# Antibody Fv design against a phage virion structural protein

The target is a virion structural protein from an unclassified member of the Caudoviricetes, the tailed phages, and the sequence used may be a single domain of it. The binding site lies mainly on beta strands, with some loop residues, and mixes hydrophobic side chains with acidic, basic and other polar ones. All structures and outcomes here are computed rather than measured, with binding predicted from how a model scores the interface.

Target sequence: MSWILATIVSTGAIGELPVVKEEEVSVSSIEVCRAIIDQHSSLYTRNNWNISYHRGDNSELHVINTNRTTKIIFVCKEKK

Starting Fv, heavy and light variable domains: VH: DVQLQESGPSLVKPSQTLSLTCSVTGDSITSDGWSWIRKFPGNRLEYMGYVDTNGDTDYNPSLKSRISITRDTSKNQYYLDLNSVTTEDTATYYCANVFLDYWGQGTLVTVSA VL: DIVLTQSPATLSVTPGNSVSLSCRASQSVSSDLHWYQQKSHESPRLLIKYASIRVSGIPSRFRGRGRGTRFRLSINSVETEDFGMYFCQQDLFFPYTFGGGTKLEIK

The predicted pose of the binder on its target:
């Protein structure tokens, strides 16, 4: 089984259409993907971004900067 | 497990303020962001707004300055205030976390003279 | 606002047959598109997140796919418990929005 870390970055002022960039990177396992998500969580917390998790398995992370012009979503996906 | 329960009046008169409470159990209210969603007659859903983990809010522009979402961390509750209601605000109101993994049961609020 | 257009509005099916529901976004939402089921007198239930990730406890007969502006939810071998409303939802850009729904009903 192989996994993907998907990163979705949305930028733009509130009320305007966002500019969206996305990237997928292959990772060897869900555990490696979760470890990368943990590193991101620590980084954005230290830089005072707003953080939200979907609950359960630490396989996704949403971060939004304080002026709400940038949203980043990190999600672990299984390759099928 | 996280559970959410809406409470508040089922009937509100036009021009009044609709006030609802969401009680959260199974997790601290500071661990996530929390939202209000409503479903109109005819099955249209609207994301009204949320309060985030820092206590900051975003509101749907369709509600302009009529909406306020607040929280009380000591009671593990968050609230909806919707001012100056009309019959068009008649809907089933749901509380949920910000990204909609967990939903309350919903409470029907009718706005009628 | 990002508009999500679901089709068909109503889908009649005999249990045991398979169906596919469509959701189109007015602009790209990447894979930030989620599917909810709502049965009569219940709150919505998340089925599929990020276009294709089935939530724990959701039967494998539910499958999502899509990216960008075009998304589909498939239900293989529909069971009687599957009848109800299905909504797509995006949370890439605020205000977050829902599709108009597809009613799945018994034929």

Numbering is sequential along each chain. Binder residues are marked heavy or light.

In the starting model, CDR-H2 meets target N50, I51 and R68, with heavy D52 and D58 both forming salt bridges to the arginine. Heavy F99 lies against target S52, H62 and K71. Light Y50 covers target E60, I73 and V75, and light K49 pairs with E60. Light S30 and R67 engage target E22, while CDR-L3 reaches target P18, V20 and K71. A script chooses the mutations, and each variant is built on and compared with the baseline, the best design up to that point.

Variant 1. Light Y50->K is disfavored by the calculation. The tyrosine in CDR-L2 rests against target E60, I73 and V75 and hydrogen bonds to target H62. With lysine, the model finds no reliable binding arrangement. A salt bridge to E60 might seem available, but light K49 already supplies one, and a second positive charge may be hard to accommodate beside the hydrophobic I73 and V75. The starting design remains the baseline.

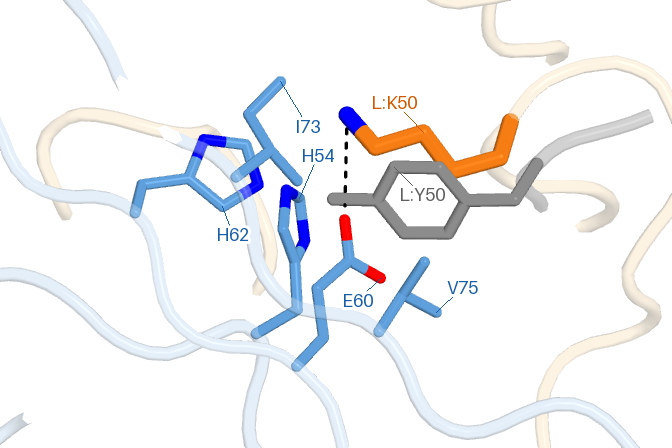
Light Y50->K near target E60, H62, I73 and V75, with the old side chain in gray, the new one in orange and target residues in blue. In every panel, a dashed line is a polar contact in that particular model; the text follows the consensus of the predictions, so the two can differ.

Variant 2. Light F93->N is superior by the score. Both side chains lie against target P18, so this CDR-L3 contact does not need an aromatic ring. Elsewhere, light S31 gains a hydrogen bond to target K77, light D32 meets target I73, and light Y96 hydrogen bonds to target K71, while heavy Y50 loses its bond to target R68. The smaller, polar residue may let the light chain settle more closely onto the strands. This variant becomes the baseline.

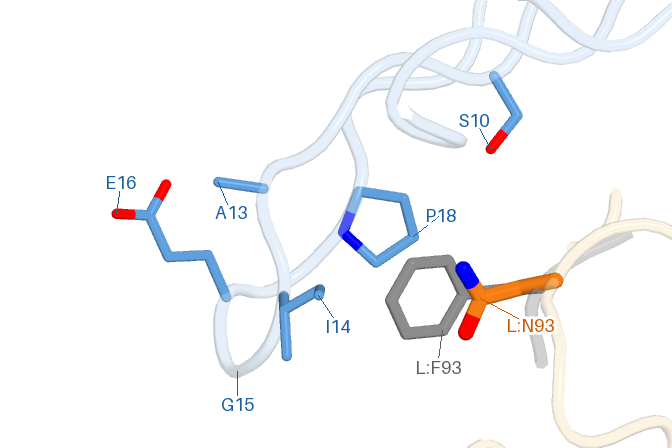
Light F93->N beside target S10, P18 and the stretch from A13 to E16.

Variant 3. The calculation disfavors light S31->H. The serine in CDR-L1 hydrogen bonds to target K77, whereas the histidine variant cannot be placed on the target with confidence. A rigid imidazole ring may fit poorly where a small hydroxyl sits, although there are no dependable new contacts to confirm this. Serine is retained.

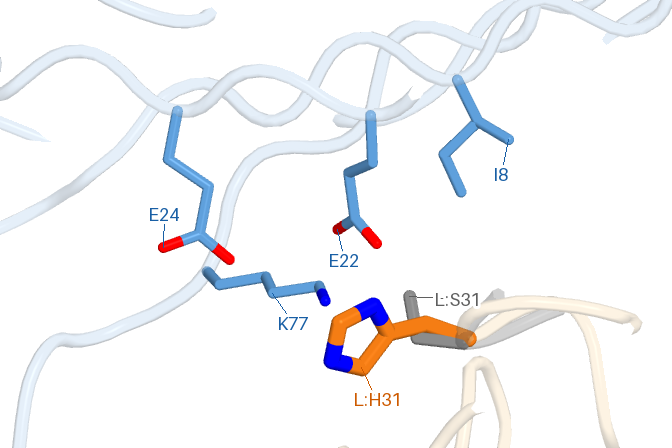
Light S31->H, laid onto the earlier design's pose, with target I8, E22, E24 and K77.

Variant 4. Heavy N54->A is inferior by the score and is dropped. The asparagine in CDR-H2 hydrogen bonds to target N50, which alanine only grazes. Heavy F99 and D101 also lose their contacts with target H54, and light S31 loses its bond to target K77, although heavy F99 gains a backbone hydrogen bond to target R55. Removing the amide probably costs a useful polar contact, but the wider rearrangement may contribute too.

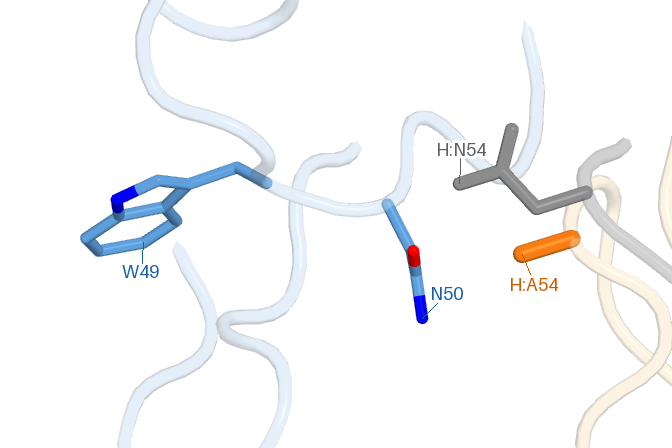
Heavy N54->A next to target W49 and N50.

Variant 5. Light Y50->K, now on the baseline carrying light N93, is strongly disfavored by the calculation. Here the tyrosine hydrogen bonds to both target E60 and H62 while still lying across E60, I73 and V75. The lysine variant again has no trustworthy pose. Seeing this in both backgrounds supports the inference that a long, positive side chain is a poor match for the spot. Tyrosine stays.

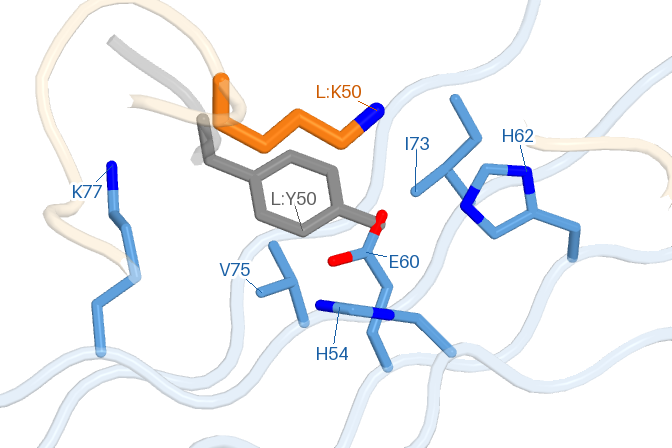
Light Y50->K among target H54, E60, H62, I73, V75 and K77.

Variant 6. Light Y50->N scores about level with the baseline. Asparagine keeps the hydrogen bond to target E60 but gives up the one to H62, along with the ring's packing. Light D32 also ends up near the like charge of E60. The aromatic ring thus appears dispensable when a neutral hydrogen-bond donor replaces it, which suggests that lysine's trouble lies in its charge or shape. The mutation is not adopted.

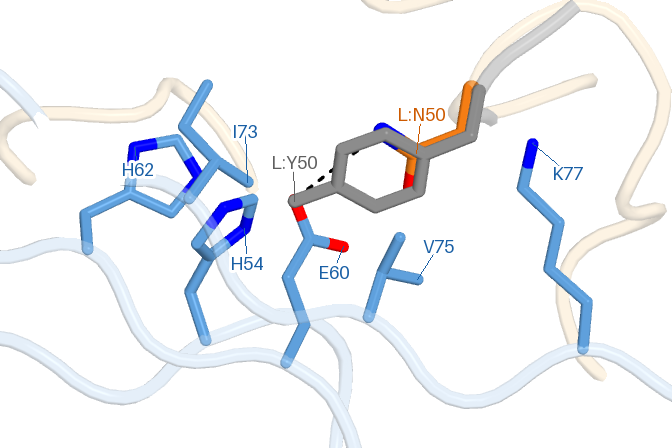
Light Y50->N with target H54, E60, H62, I73, V75 and K77.

Variant 7. By the score, light D91->S is inferior. The aspartate in CDR-L3 hydrogen bonds to target K71 through its backbone, and the serine variant yields no convincing complex. Serine has the same backbone atoms, so that contact does not explain the result. The shorter side chain might support the loop less well. The baseline keeps aspartate.

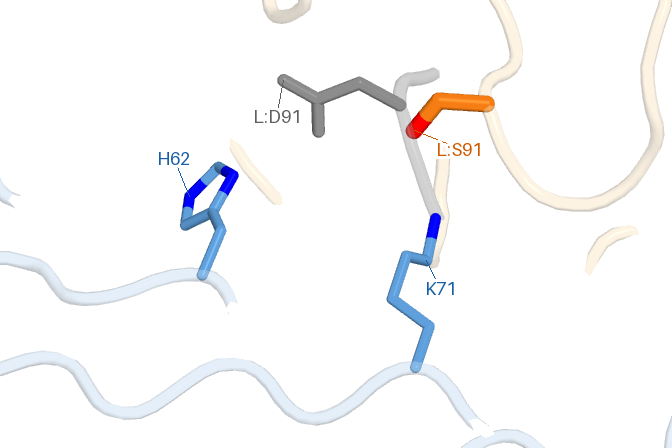
Light D91->S near target H62 and K71.

Variant 8. Light Y96->R is disfavored by the calculation. The tyrosine in CDR-L3 hydrogen bonds to target K71, while arginine makes only a glancing contact with target H62. Heavy F99 picks up contact with target E60, and light S31 loses its bond to target K77. A tyrosine hydroxyl can accept a hydrogen bond from lysine and a positive guanidinium group cannot, which plausibly accounts for the decline. The variant is set aside.

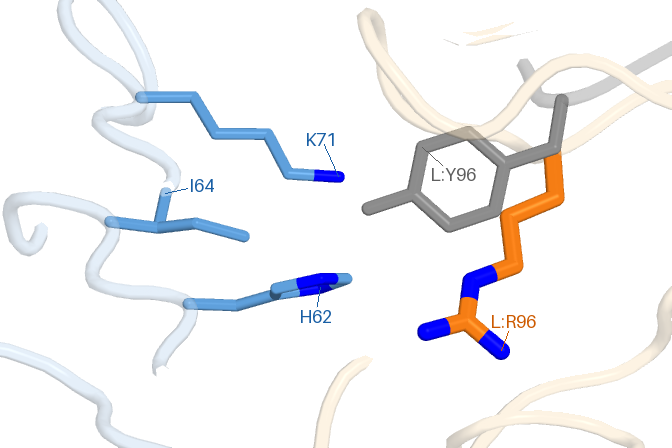
Light Y96->R beside target H62, I64 and K71.

Variant 9. Light D91->Y leaves the score essentially unchanged. The backbone bond to target K71 survives, and the tyrosine adds a hydrogen bond to target E60 and leans against target H62. Heavy F99 gains contact with E60 and light Y50 with target I8, but heavy N54 loses its bond to target N50 and light D32 leaves target I73. These changes may cancel out. The position evidently does not require a negative charge, so charge alone cannot explain the serine result. The baseline is unchanged.

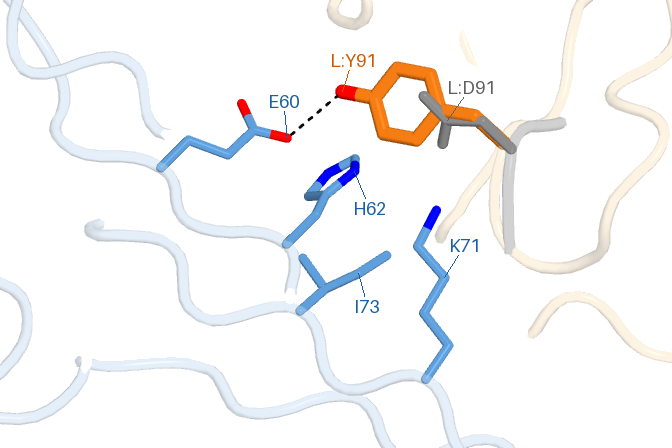
Light D91->Y with target E60, H62, K71 and I73.

Variant 10. Heavy D52->W comes out inferior by the score. The aspartate in CDR-H2 sits against target N50 and forms a salt bridge with target R68. Tryptophan keeps the N50 contact and reaches target I64, but the salt bridge goes and the Fv shifts on the target. Heavy D32 now contacts and hydrogen bonds to target S52, and heavy T53 bonds to target N50. Meanwhile light S31, D32 and L92 lose target K77, I73 and S10, respectively. The bulky indole seems to buy heavy-chain contacts at the light chain's expense, and it is not kept.

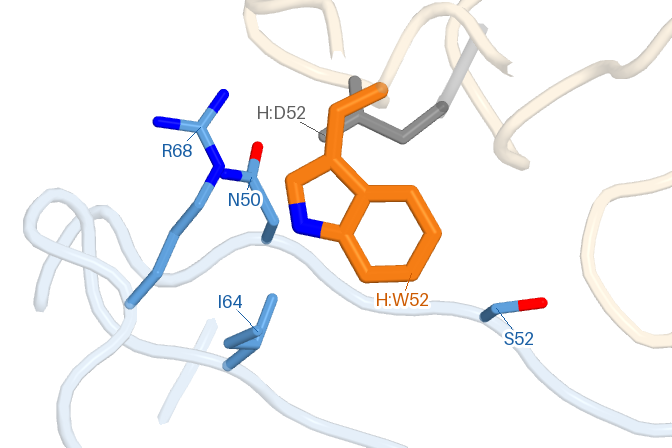
Heavy D52->W among target N50, S52, I64 and R68.

Variant 11. The calculation strongly disfavors light S30->R. The serine in CDR-L1 hydrogen bonds to target E22, and with arginine no credible pose emerges. Although arginine complements glutamate in charge, light R67 already pairs with E22 in the starting model. Another long cation may crowd this part of the interface. Serine remains.

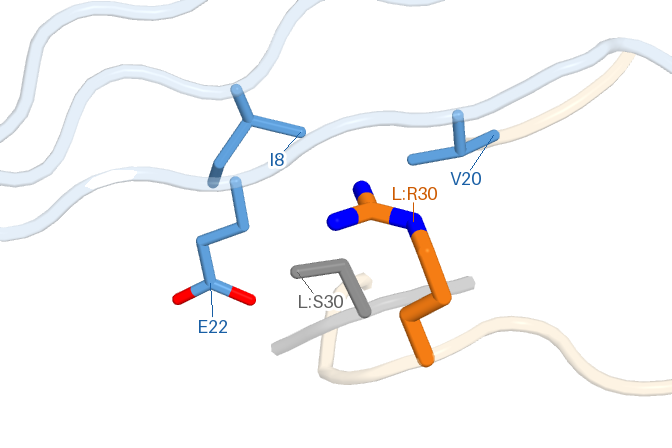
Light S30->R near target I8, V20 and E22.

Variant 12. Heavy D32->E is favored by the calculation. This CDR-H1 residue is peripheral in both forms: aspartate brushes target Y53 and R55, and glutamate brushes target H54. Heavy F99 gains contact with target E60, while heavy D52 loses its salt bridge to target R68. The mutation keeps the charge and adds a methylene group, which may allow a small adjustment in fit, but the contacts give no clear reason for the gain. It joins light N93 in the new baseline.

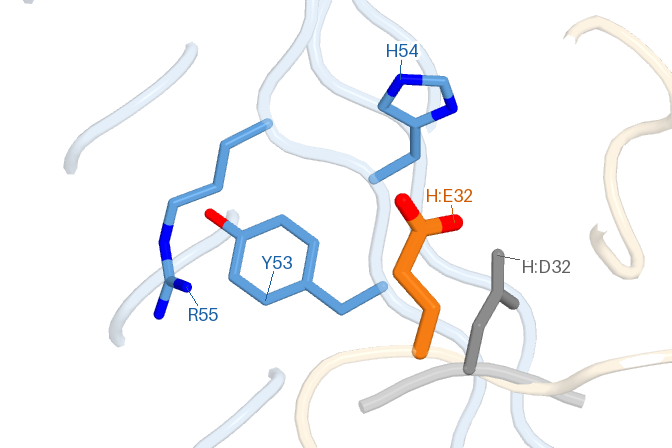
Heavy D32->E beside target Y53, H54 and R55.

Variant 13. Heavy D52->P is superior by the score. In this baseline the aspartate only rests against target N50, and proline does the same. Farther along CDR-H2, heavy D56 gains a salt bridge and a backbone hydrogen bond to target R68. Proline restricts the backbone and may hold the loop in a shape that presents D56 to the arginine. Taken with the tryptophan result, this suggests that compactness matters more here than charge. The mutation is carried into the baseline.

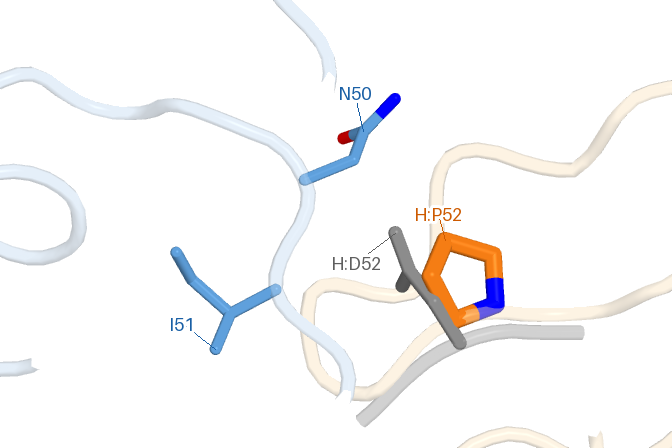
Heavy D52->P next to target N50 and I51.

Variant 14. Heavy T57->Y makes little difference to the score. The threonine in CDR-H2 hydrogen bonds through its backbone to target R68, which tyrosine hardly reaches, and heavy D56 also loses its bonds to that arginine. In exchange, heavy E32 hydrogen bonds to target H54, and heavy T53 and N54 pair backbone to backbone with target I51, replacing the earlier T53 bond. The loop appears to trade one attachment for a comparable one. Threonine is kept.

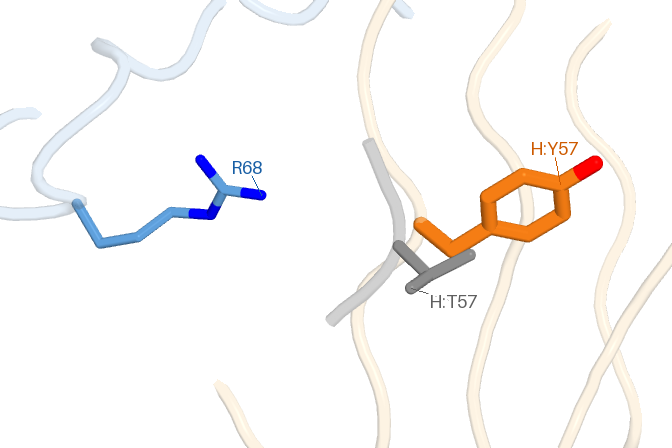
Heavy T57->Y with target R68.

Variant 15. Light Y96->L is far inferior by the score. The hydrogen bond to target K71 disappears, and leucine makes no persistent contact with the target. Leucine is hydrophobic but shorter than tyrosine and has no polar tip. Since arginine also loses this bond and also scores lower, the likely requirement is a side chain that reaches K71 and accepts a hydrogen bond from it. The baseline stands.

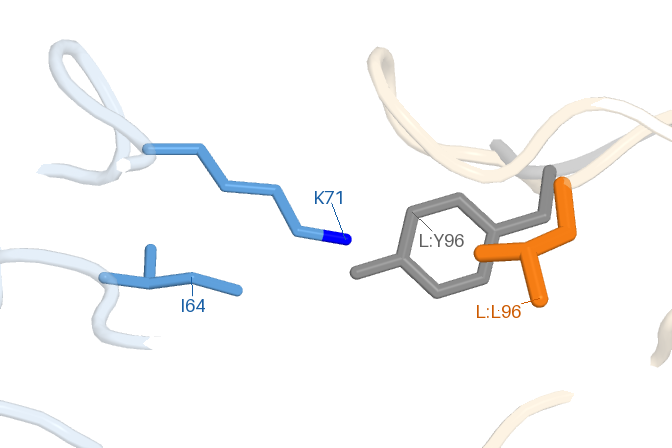
Light Y96->L near target I64 and K71.

Variant 16. Light S31->K is heavily disfavored by the calculation. In the current baseline the serine hydrogen bonds to target E22. Lysine loses that bond and sits close to the like charge of target K77. Light R67 loses its salt bridge to target E24, though it also moves away from K77. Heavy N54 gains a bond to the backbone of target W49 and heavy Y102 meets target H54, without making up the difference. Repulsion from K77 is a likely contributor, and the mutation is discarded.

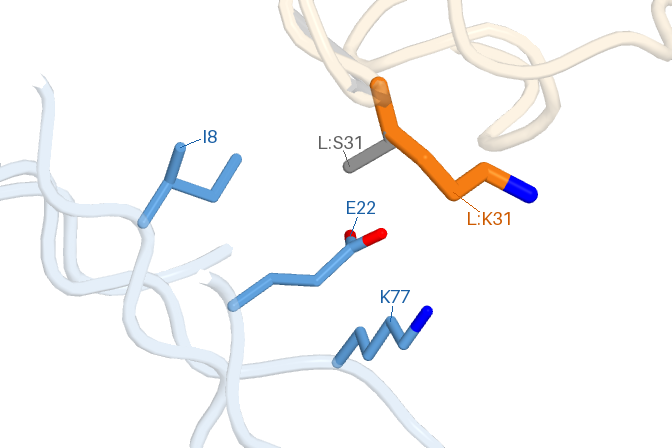
Light S31->K with target I8, E22 and K77.

Variant 17. For light S31->E, the calculation shows no clear preference. Glutamate replaces the hydrogen bond to target E22 with a salt bridge to target K77, but it also approaches the negative target E24. Light S30 gains contact with target I8. Attraction and repulsion probably offset each other on this patch of mixed charge. The position can evidently hold something longer than serine, so size alone does not explain the histidine and lysine results. Serine stays in the baseline.

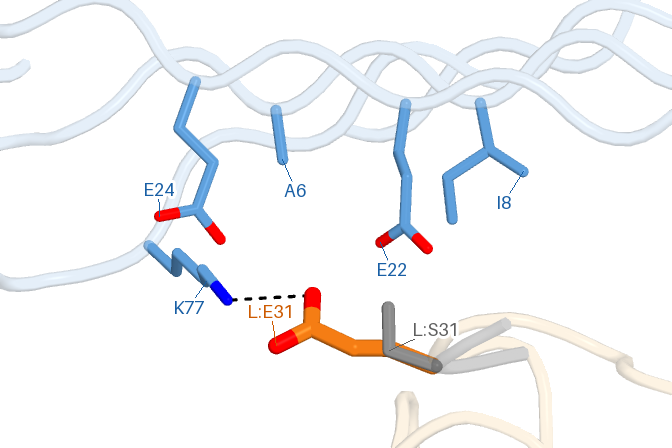
Light S31->E among target A6, I8, E22, E24 and K77.

Variant 18. Heavy S31->Q is about even with the baseline by the score. The serine in CDR-H1 has no lasting contact with the target, and glutamine only skims target Y53. Exchanging neutral polar residues at the rim would be expected to matter little. The mutation is not carried forward.

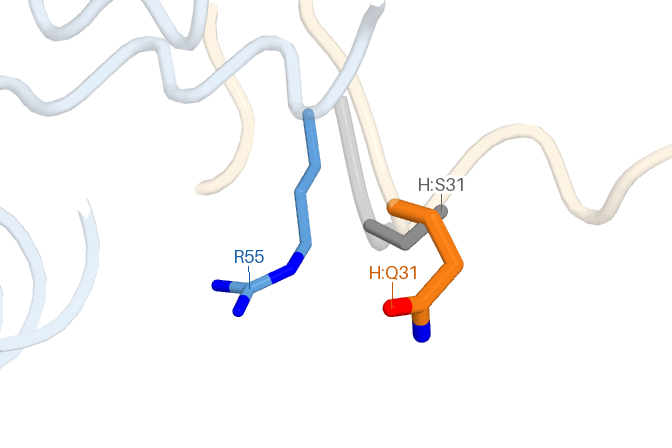
Heavy S31->Q near target R55.

The best design overall is variant 13, which carries light F93->N / heavy D32->E / heavy D52->P. It is far superior to the starting design by the score, and its interface is predicted with confidence.

Final Fv: VH: DVQLQESGPSLVKPSQTLSLTCSVTGDSITSEGWSWIRKFPGNRLEYMGYVPTNGDTDYNPSLKSRISITRDTSKNQYYLDLNSVTTEDTATYYCANVFLDYWGQGTLVTVSA VL: DIVLTQSPATLSVTPGNSVSLSCRASQSVSSDLHWYQQKSHESPRLLIKYASIRVSGIPSRFRGRGRGTRFRLSINSVETEDFGMYFCQQDLNFPYTFGGGTKLEIK

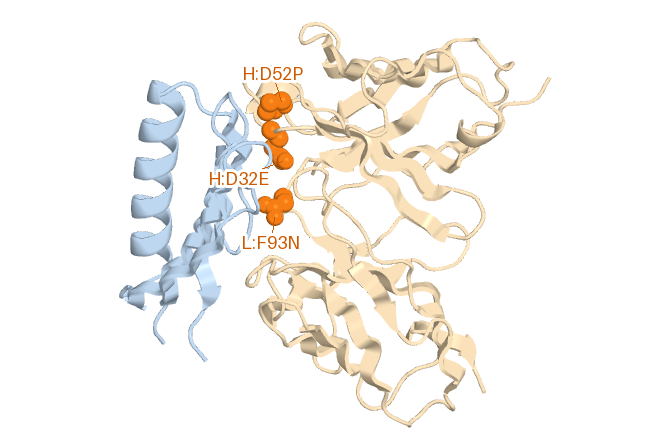
The whole final complex, with the target in pale blue, the binder in pale orange and the side chains that differ from the start as orange spheres.

On the heavy side, the predictions favor a compact CDR-H2 with polar and acidic groups facing the target. Heavy P52 and the amide of N54 meet target N50, heavy T53 bonds to the backbone of target I51, and heavy D56, T57 and D58 engage target R68. Tryptophan at heavy 52 and alanine at heavy 54 are disfavored. Glutamate is preferred to aspartate at heavy 32, for unclear reasons. In CDR-H3, the ring of heavy F99 spans target S52, Y53, H54, E60 and H62, and heavy D101 bonds to H54, though neither position is tested by mutation.

On the light side, the predictions favor tyrosine at light 96 for target K71 and a neutral hydrogen-bond donor, tyrosine or asparagine, at light 50 for target E60. Light 91 accepts aspartate or tyrosine, but serine is disfavored. Asparagine suits light 93, where it meets target P18 and hydrogen bonds to S10, beside light L92 on target I8, S10 and V20. Serines at light 30 and 31 suit target E22, with glutamate tolerated at 31 and histidine disfavored. The clearest thing to avoid is added positive charge at light 30, 31, 50 or 96. Light K49 and R67 already pair with target E60, E22 and E24, and target K71 and K77 lie close by, so the predictions favor mostly neutral hydrogen-bonding side chains across this face.